Engineer: The target is bacterial 7,8-dihydroneopterin aldolase.

Target sequence: MGVIRIHNMSFFGYHGVSQAEKEIGKRYTVDIELAYDTRKASVSDDLRDTINYEDVYRAVGELVTRNTFHLTETLAERIAQAVFETFEPVGLRVKVRKNNPPFPGNLDYIEIETTRGEI

Starting nanobody, with each chain numbered sequentially: EVQLQASGGGLVQAGGSLRLSCAASGSDFLLAAMAWYRQSPGKERELVAKSTPARNTVADSVKGRFTISNDAAKNTVDLQMNSLKPEDTAVYYCNARVFPLRTTDTDSIDVWGQGTQVTVSS

Predicted starting complex, target first:
């Protein structure tokens, strides 16, 4: 059993409840960890026997940039559902970070983590 | 607004072959999976074959005879049906599992084609 980790995928999205968030948007960063059986790919040395991380990147990008959700939790759950159903890993961890949250606090980001399957 | 266009059905003698094709069209969706189902008179619709980026699968009843393939660039899936038997006679339906974009909804949806008749004569 092995893990593919895709770190810090950065996309611009329009999620949130405030008018500023919906009109101006924010940069979101996403980490994805996919657990799967690496033995078939390691024997064949064939991209078709592994999870294609470029396809994962594109799917995550579409979900972040072309949807609008009120909550970061909803975005994280939709990413997890789509990636898990599409790529069928044994396990999945998704972390979504909303940078510069819309309040006068002094912090860098809020991060939501969700998981599917065995990870 | 996803539509499925299926083609390739018809009449064939037992032992023959047919190839079904299905294309997904529309905008604002992420395509997760495409599949072929079939329904014979008096029976429930059953999965025949499914294609995802991770893997292709076929039902046990058609294993070794049917092959599913896809062209992700065109959002198409084909079902190659070889060594056809009279019991393969059915209406074949294309299905796509999609995640809508430009929405606040969180769930995937299934989209169905209108079906195409495959008839295998003895």

Analyst: The structures and binding effects here are model predictions, and experiments might show something different.

Engineer: The first trial is T104K in the binder's CDR3, where the threonine only grazes target T68 and F69. What happens?

Analyst: Predicted affinity decreases against the starting design, which remains the reference. The variant cannot be placed reliably, and the threonine's marginal contacts do not explain the loss.

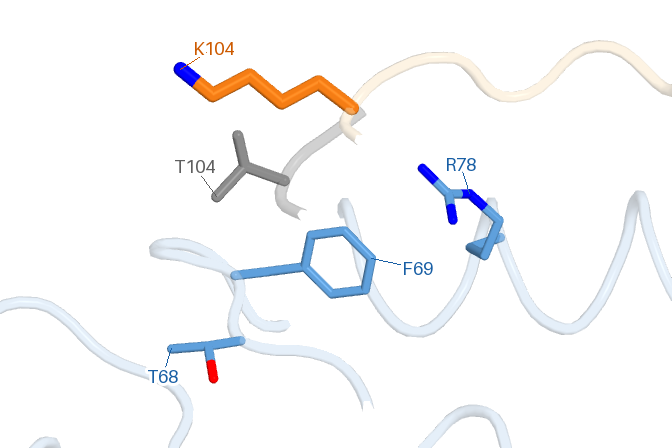
T104K near target T68, F69 and R78, with the old side chain gray, the new one orange and target residues blue. Here and below, any dashes link polar atoms that lie close in one sampled model; a bond that most other predictions lack is treated as absent in the text.

Engineer: What about L101I? This CDR3 leucine rests against target E62, L63 and R66.

Analyst: Predicted affinity decreases, and no dependable binding geometry emerges. Isoleucine is similarly hydrophobic but branches closer to the backbone, so shape probably matters against this helix.

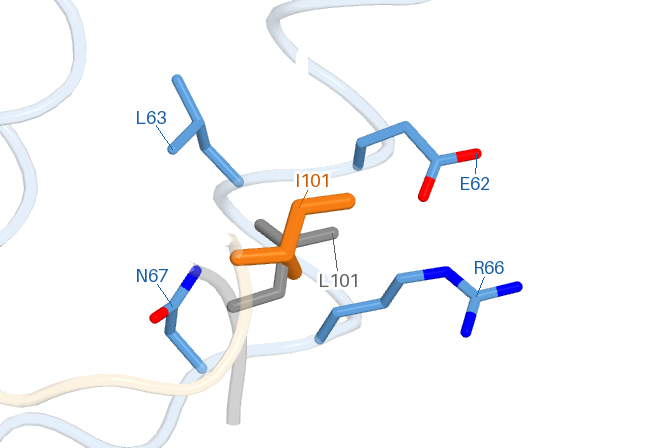
L101I with target E62, L63, R66 and N67.

Engineer: In CDR1, L30 lies against target A59 and L63. How does L30P fare?

Analyst: There is a decrease in predicted affinity. The new contacts are uncertain, but proline may fall short of that hydrophobic patch or bend the loop unfavorably.

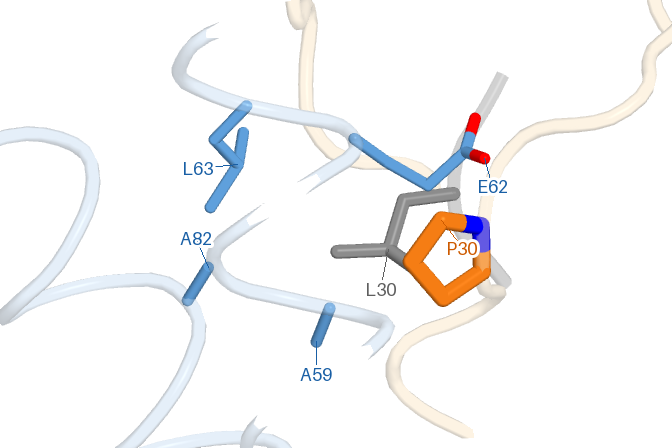
L30P laid onto the reference pose, beside target A59, E62, L63 and A82.

Engineer: L101S replaces the leucine touching target E62, L63 and R66 with serine. What follows?

Analyst: Predicted affinity decreases, with the binder's placement unresolved. A small polar side chain probably cannot cover target L63 and the carbon stems of its charged neighbors.

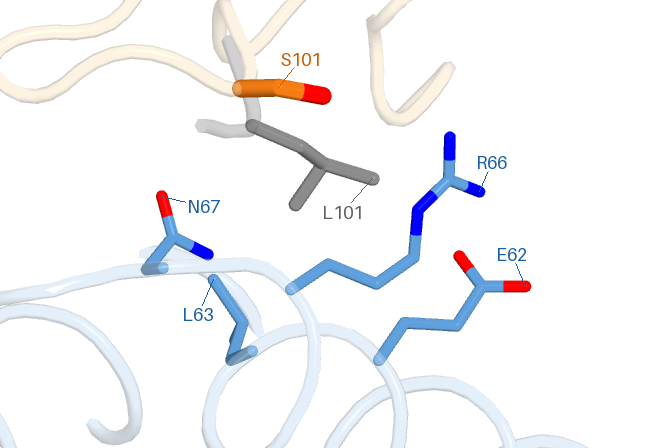
L101S beside target E62, L63, R66 and N67.

Engineer: R97 in CDR3 forms a salt bridge with target E85. What does R97Y do?

Analyst: It decreases predicted affinity. There is no trustworthy picture of the new interface, but neutral tyrosine cannot keep the charge pair, which is a likely cost.

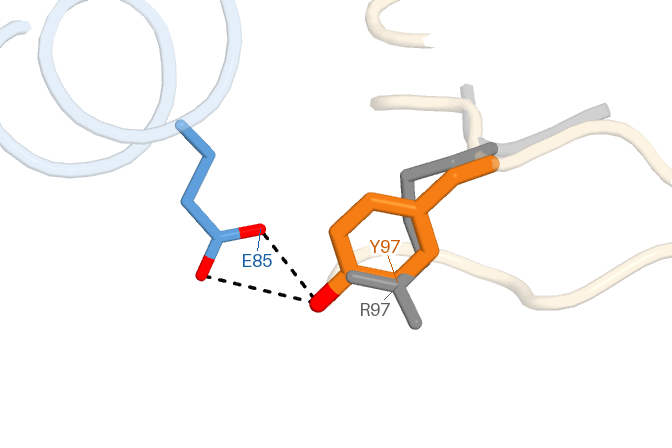
R97Y with target E85.

Engineer: And F99Y? This CDR3 phenylalanine sits on target Q81, A82 and E85.

Analyst: Predicted affinity decreases, and the bound arrangement is unclear. Tyrosine adds only a hydroxyl, so the site may lack room or a hydrogen-bond partner for it.

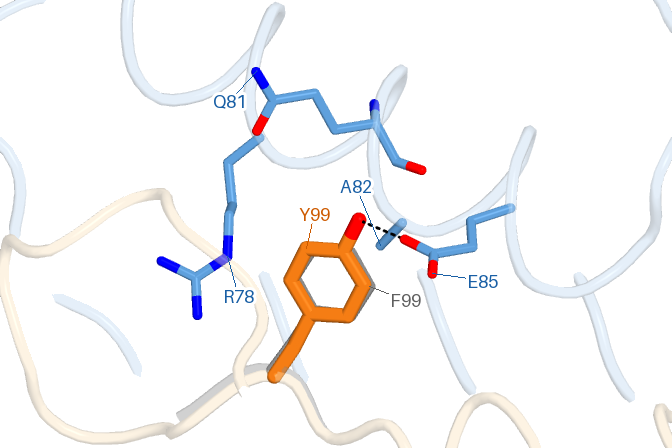
F99Y among target R78, Q81, A82 and E85.

Engineer: How about L101P, at the leucine that meets target E62, L63 and R66?

Analyst: Proline decreases predicted affinity and leaves the docking uncertain. It plausibly gives up the leucine's reach while constraining the CDR3 backbone.

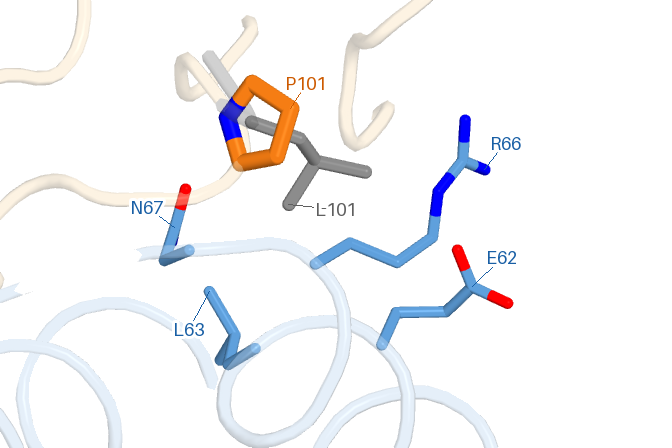
L101P laid onto the reference pose, with target E62, L63, R66 and N67.

Engineer: L101F puts phenylalanine where that leucine contacts target E62, L63 and R66. What is the result?

Analyst: Predicted affinity increases greatly, and this becomes the reference. F101 keeps those contacts and also reaches target N67, while binder D107 gains a backbone hydrogen bond to target R78. The broader, flat ring probably covers this surface more fully than leucine, isoleucine, serine or proline can.

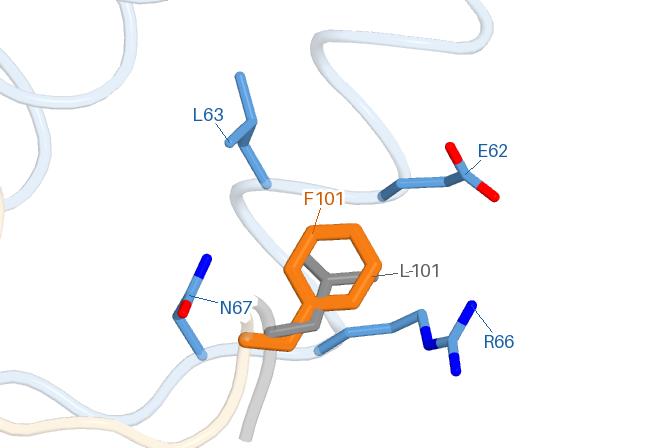
L101F against target E62, L63, R66 and N67.

Engineer: With F101 in place, R97P replaces the arginine paired with target E85. How does it compare?

Analyst: Predicted affinity decreases sharply, and the complex cannot be modelled with confidence. Like tyrosine, proline cannot form the salt bridge, and it may also distort the base of CDR3.

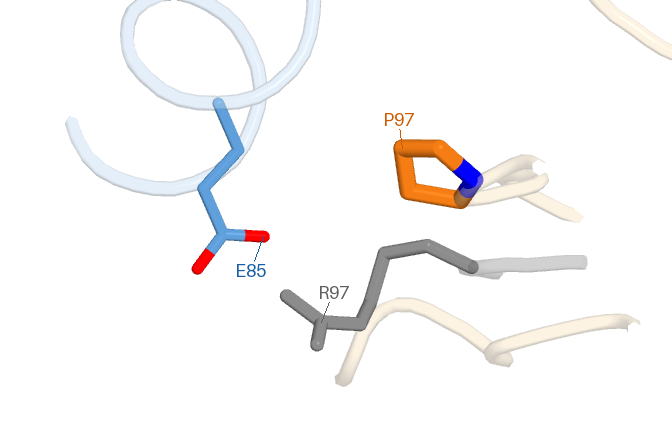
R97P near target E85.

Engineer: T106 in CDR3 leans on target R78 and makes a backbone hydrogen bond to it. What comes of T106V?

Analyst: Predicted affinity is essentially unchanged, so the reference keeps threonine. Valine still touches target R78, but the hydrogen bonds to it from binder positions 106 and 107 disappear. That suggests those bonds contribute little overall.

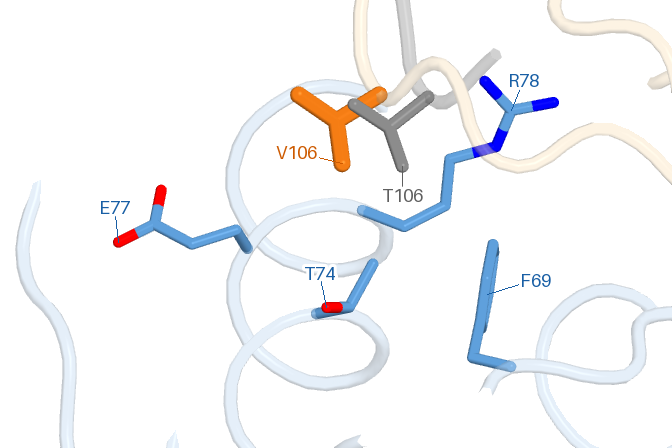
T106V with target F69, T74, E77 and R78.

Engineer: Next is R102G. This CDR3 arginine has a backbone hydrogen bond to target N67 and lies near target R66, which is also positive.

Analyst: Predicted affinity increases, and G102 joins F101 in the reference. The bond to target N67 stays, and a backbone-to-backbone bond forms with target T68. Binder D107 and S108 lose their hydrogen bonds to target R78 and E85, respectively. Relief of charge repulsion and glycine's backbone freedom may outweigh those losses.

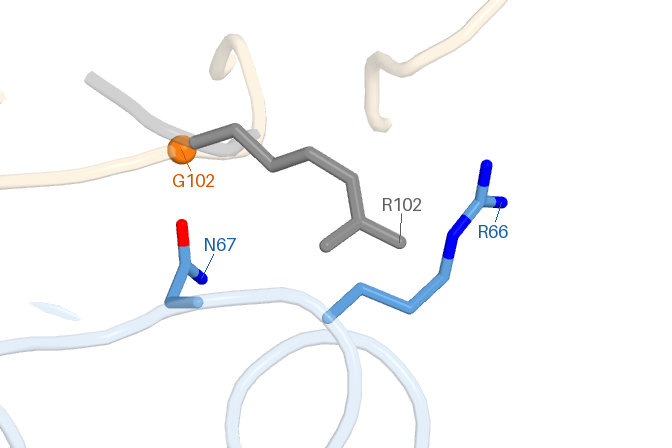
R102G beside target R66 and N67.

Engineer: In CDR2, P53 rests on target T86 and F87. What does P53K bring?

Analyst: An increase in predicted affinity, so K53 is carried forward too. Lysine retains both contacts, adding a salt bridge to target D55 and a backbone-to-backbone hydrogen bond with target T86. Both plausibly help: unlike proline, lysine offers a long charged side chain and a backbone NH.

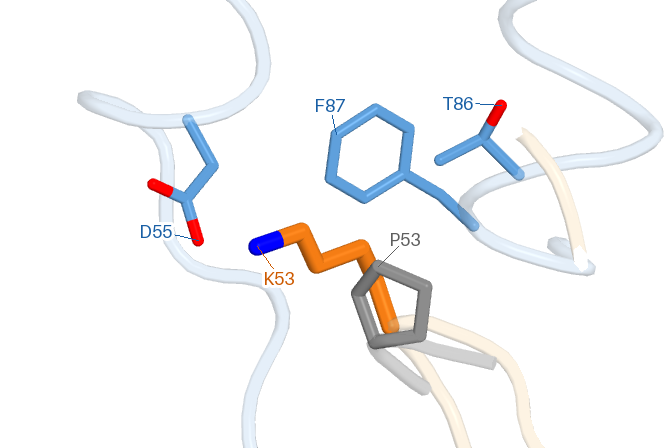
P53K with target D55, T86 and F87.

Engineer: F101D swaps the ring lying on target E62, L63, R66 and N67 for aspartate. How does that go?

Analyst: Predicted affinity decreases. Aspartate touches only R66 of that group, forming a salt bridge, while binder D28 loses its own bridge to that arginine. Backbone hydrogen bonds shift too: binder G102 and T106 lose theirs to target T68 and R78, and binder F29 and T103 gain bonds to target R66 and R78. Binder T106 also picks up contact with target E77. The rearranged contacts apparently cannot replace the ring's packing.

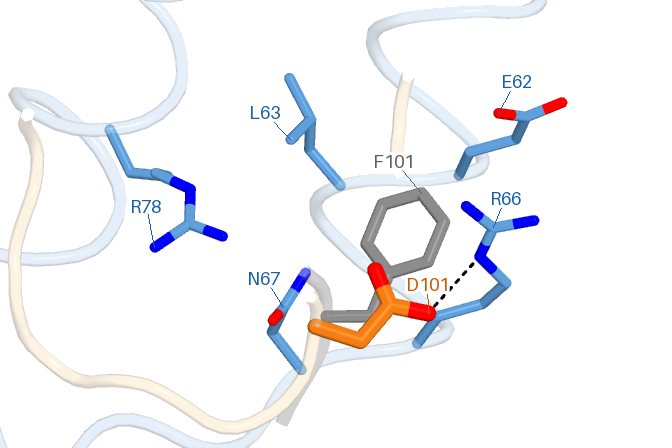
F101D among target E62, L63, R66, N67 and R78.

Engineer: R55 in CDR2 lies along target E88 and forms a salt bridge with it. What about R55M?

Analyst: The substitution decreases predicted affinity. Methionine keeps the packing on target E88 but loses the bridge, which points to a contribution from the charge.

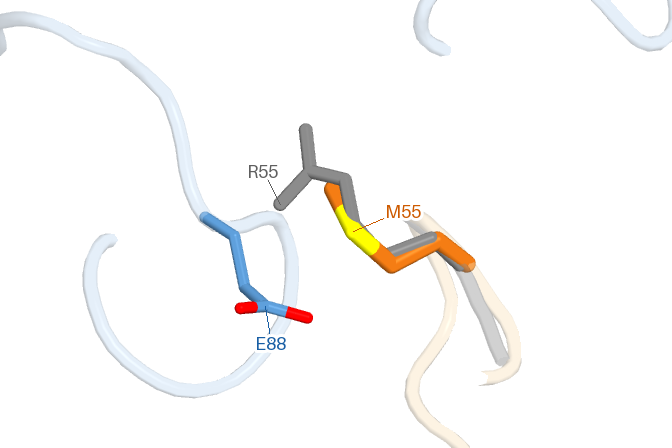
R55M beside target E88.

Engineer: And R55I, at the same arginine that touches and pairs with target E88?

Analyst: Here the decrease in predicted affinity is large. Isoleucine hardly reaches target E88, and binder G102 switches its backbone partner from target T68 to R66. Losing packing as well as charge may explain why it costs more than methionine.

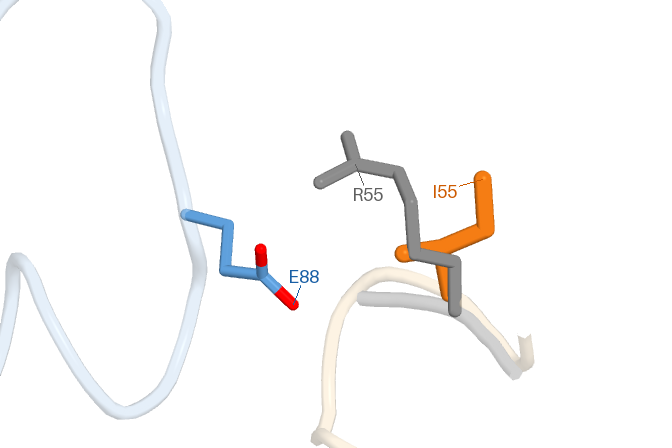
R55I beside target E88.

Engineer: In the reference, binder F99 spans target R78, Q81, A82 and E85. What is the effect of F99V?

Analyst: Predicted affinity decreases. Valine touches only target A82. Binder S108 regains its hydrogen bond to target E85, but binder L30 loses contact with target L63, and binder G102 loses its bond to target T68. Valine seems too small, and together with the tyrosine result this suggests a site suited to a plain aromatic ring.

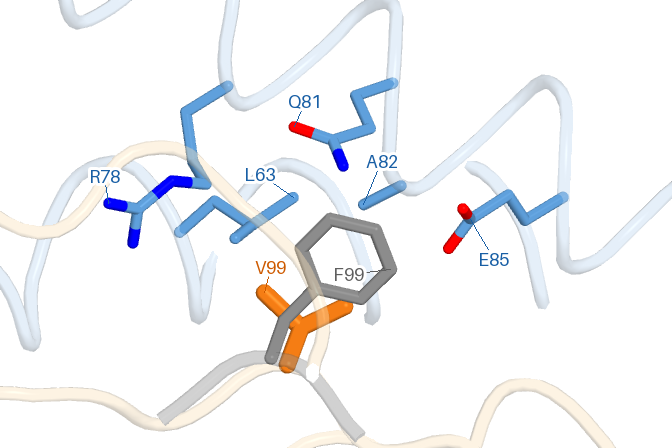
F99V with target L63, R78, Q81, A82 and E85.

Engineer: Which design comes out best overall?

Analyst: The one carrying P53K+L101F+R102G, whose predicted affinity is far above that of the start and whose interface is confidently modelled.

Final sequence: EVQLQASGGGLVQAGGSLRLSCAASGSDFLLAAMAWYRQSPGKERELVAKSTKARNTVADSVKGRFTISNDAAKNTVDLQMNSLKPEDTAVYYCNARVFPFGTTDTDSIDVWGQGTQVTVSS

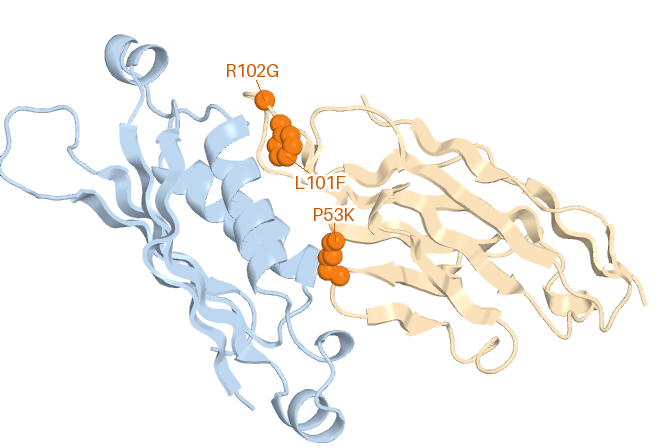
The whole final complex, with the target pale blue, the binder pale orange and the side chains changed by P53K+L101F+R102G as orange spheres.

Engineer: What does this target want from a binder?

Analyst: The predictions favor hydrophobic packing on its helices, flanked by matching charges. Binder positions 99 and 101 do best with phenylalanine, the first over target R78, Q81, A82 and E85, the second over target E62, L63, R66 and N67. Binder L30 adds cover on target A59 and L63.

Around that core, long positive side chains are favored at binder positions 53, 55 and 97, pairing with target D55, E88 and E85, respectively. Near target R66, which pairs with binder D28, glycine is preferred to arginine at binder position 102.

The predictions argue against neutralizing binder R55 or R97, putting smaller or beta-branched residues at 99 or 101, adding a hydroxyl to F99, placing lysine at 104, and introducing proline at 30, 97 or 101.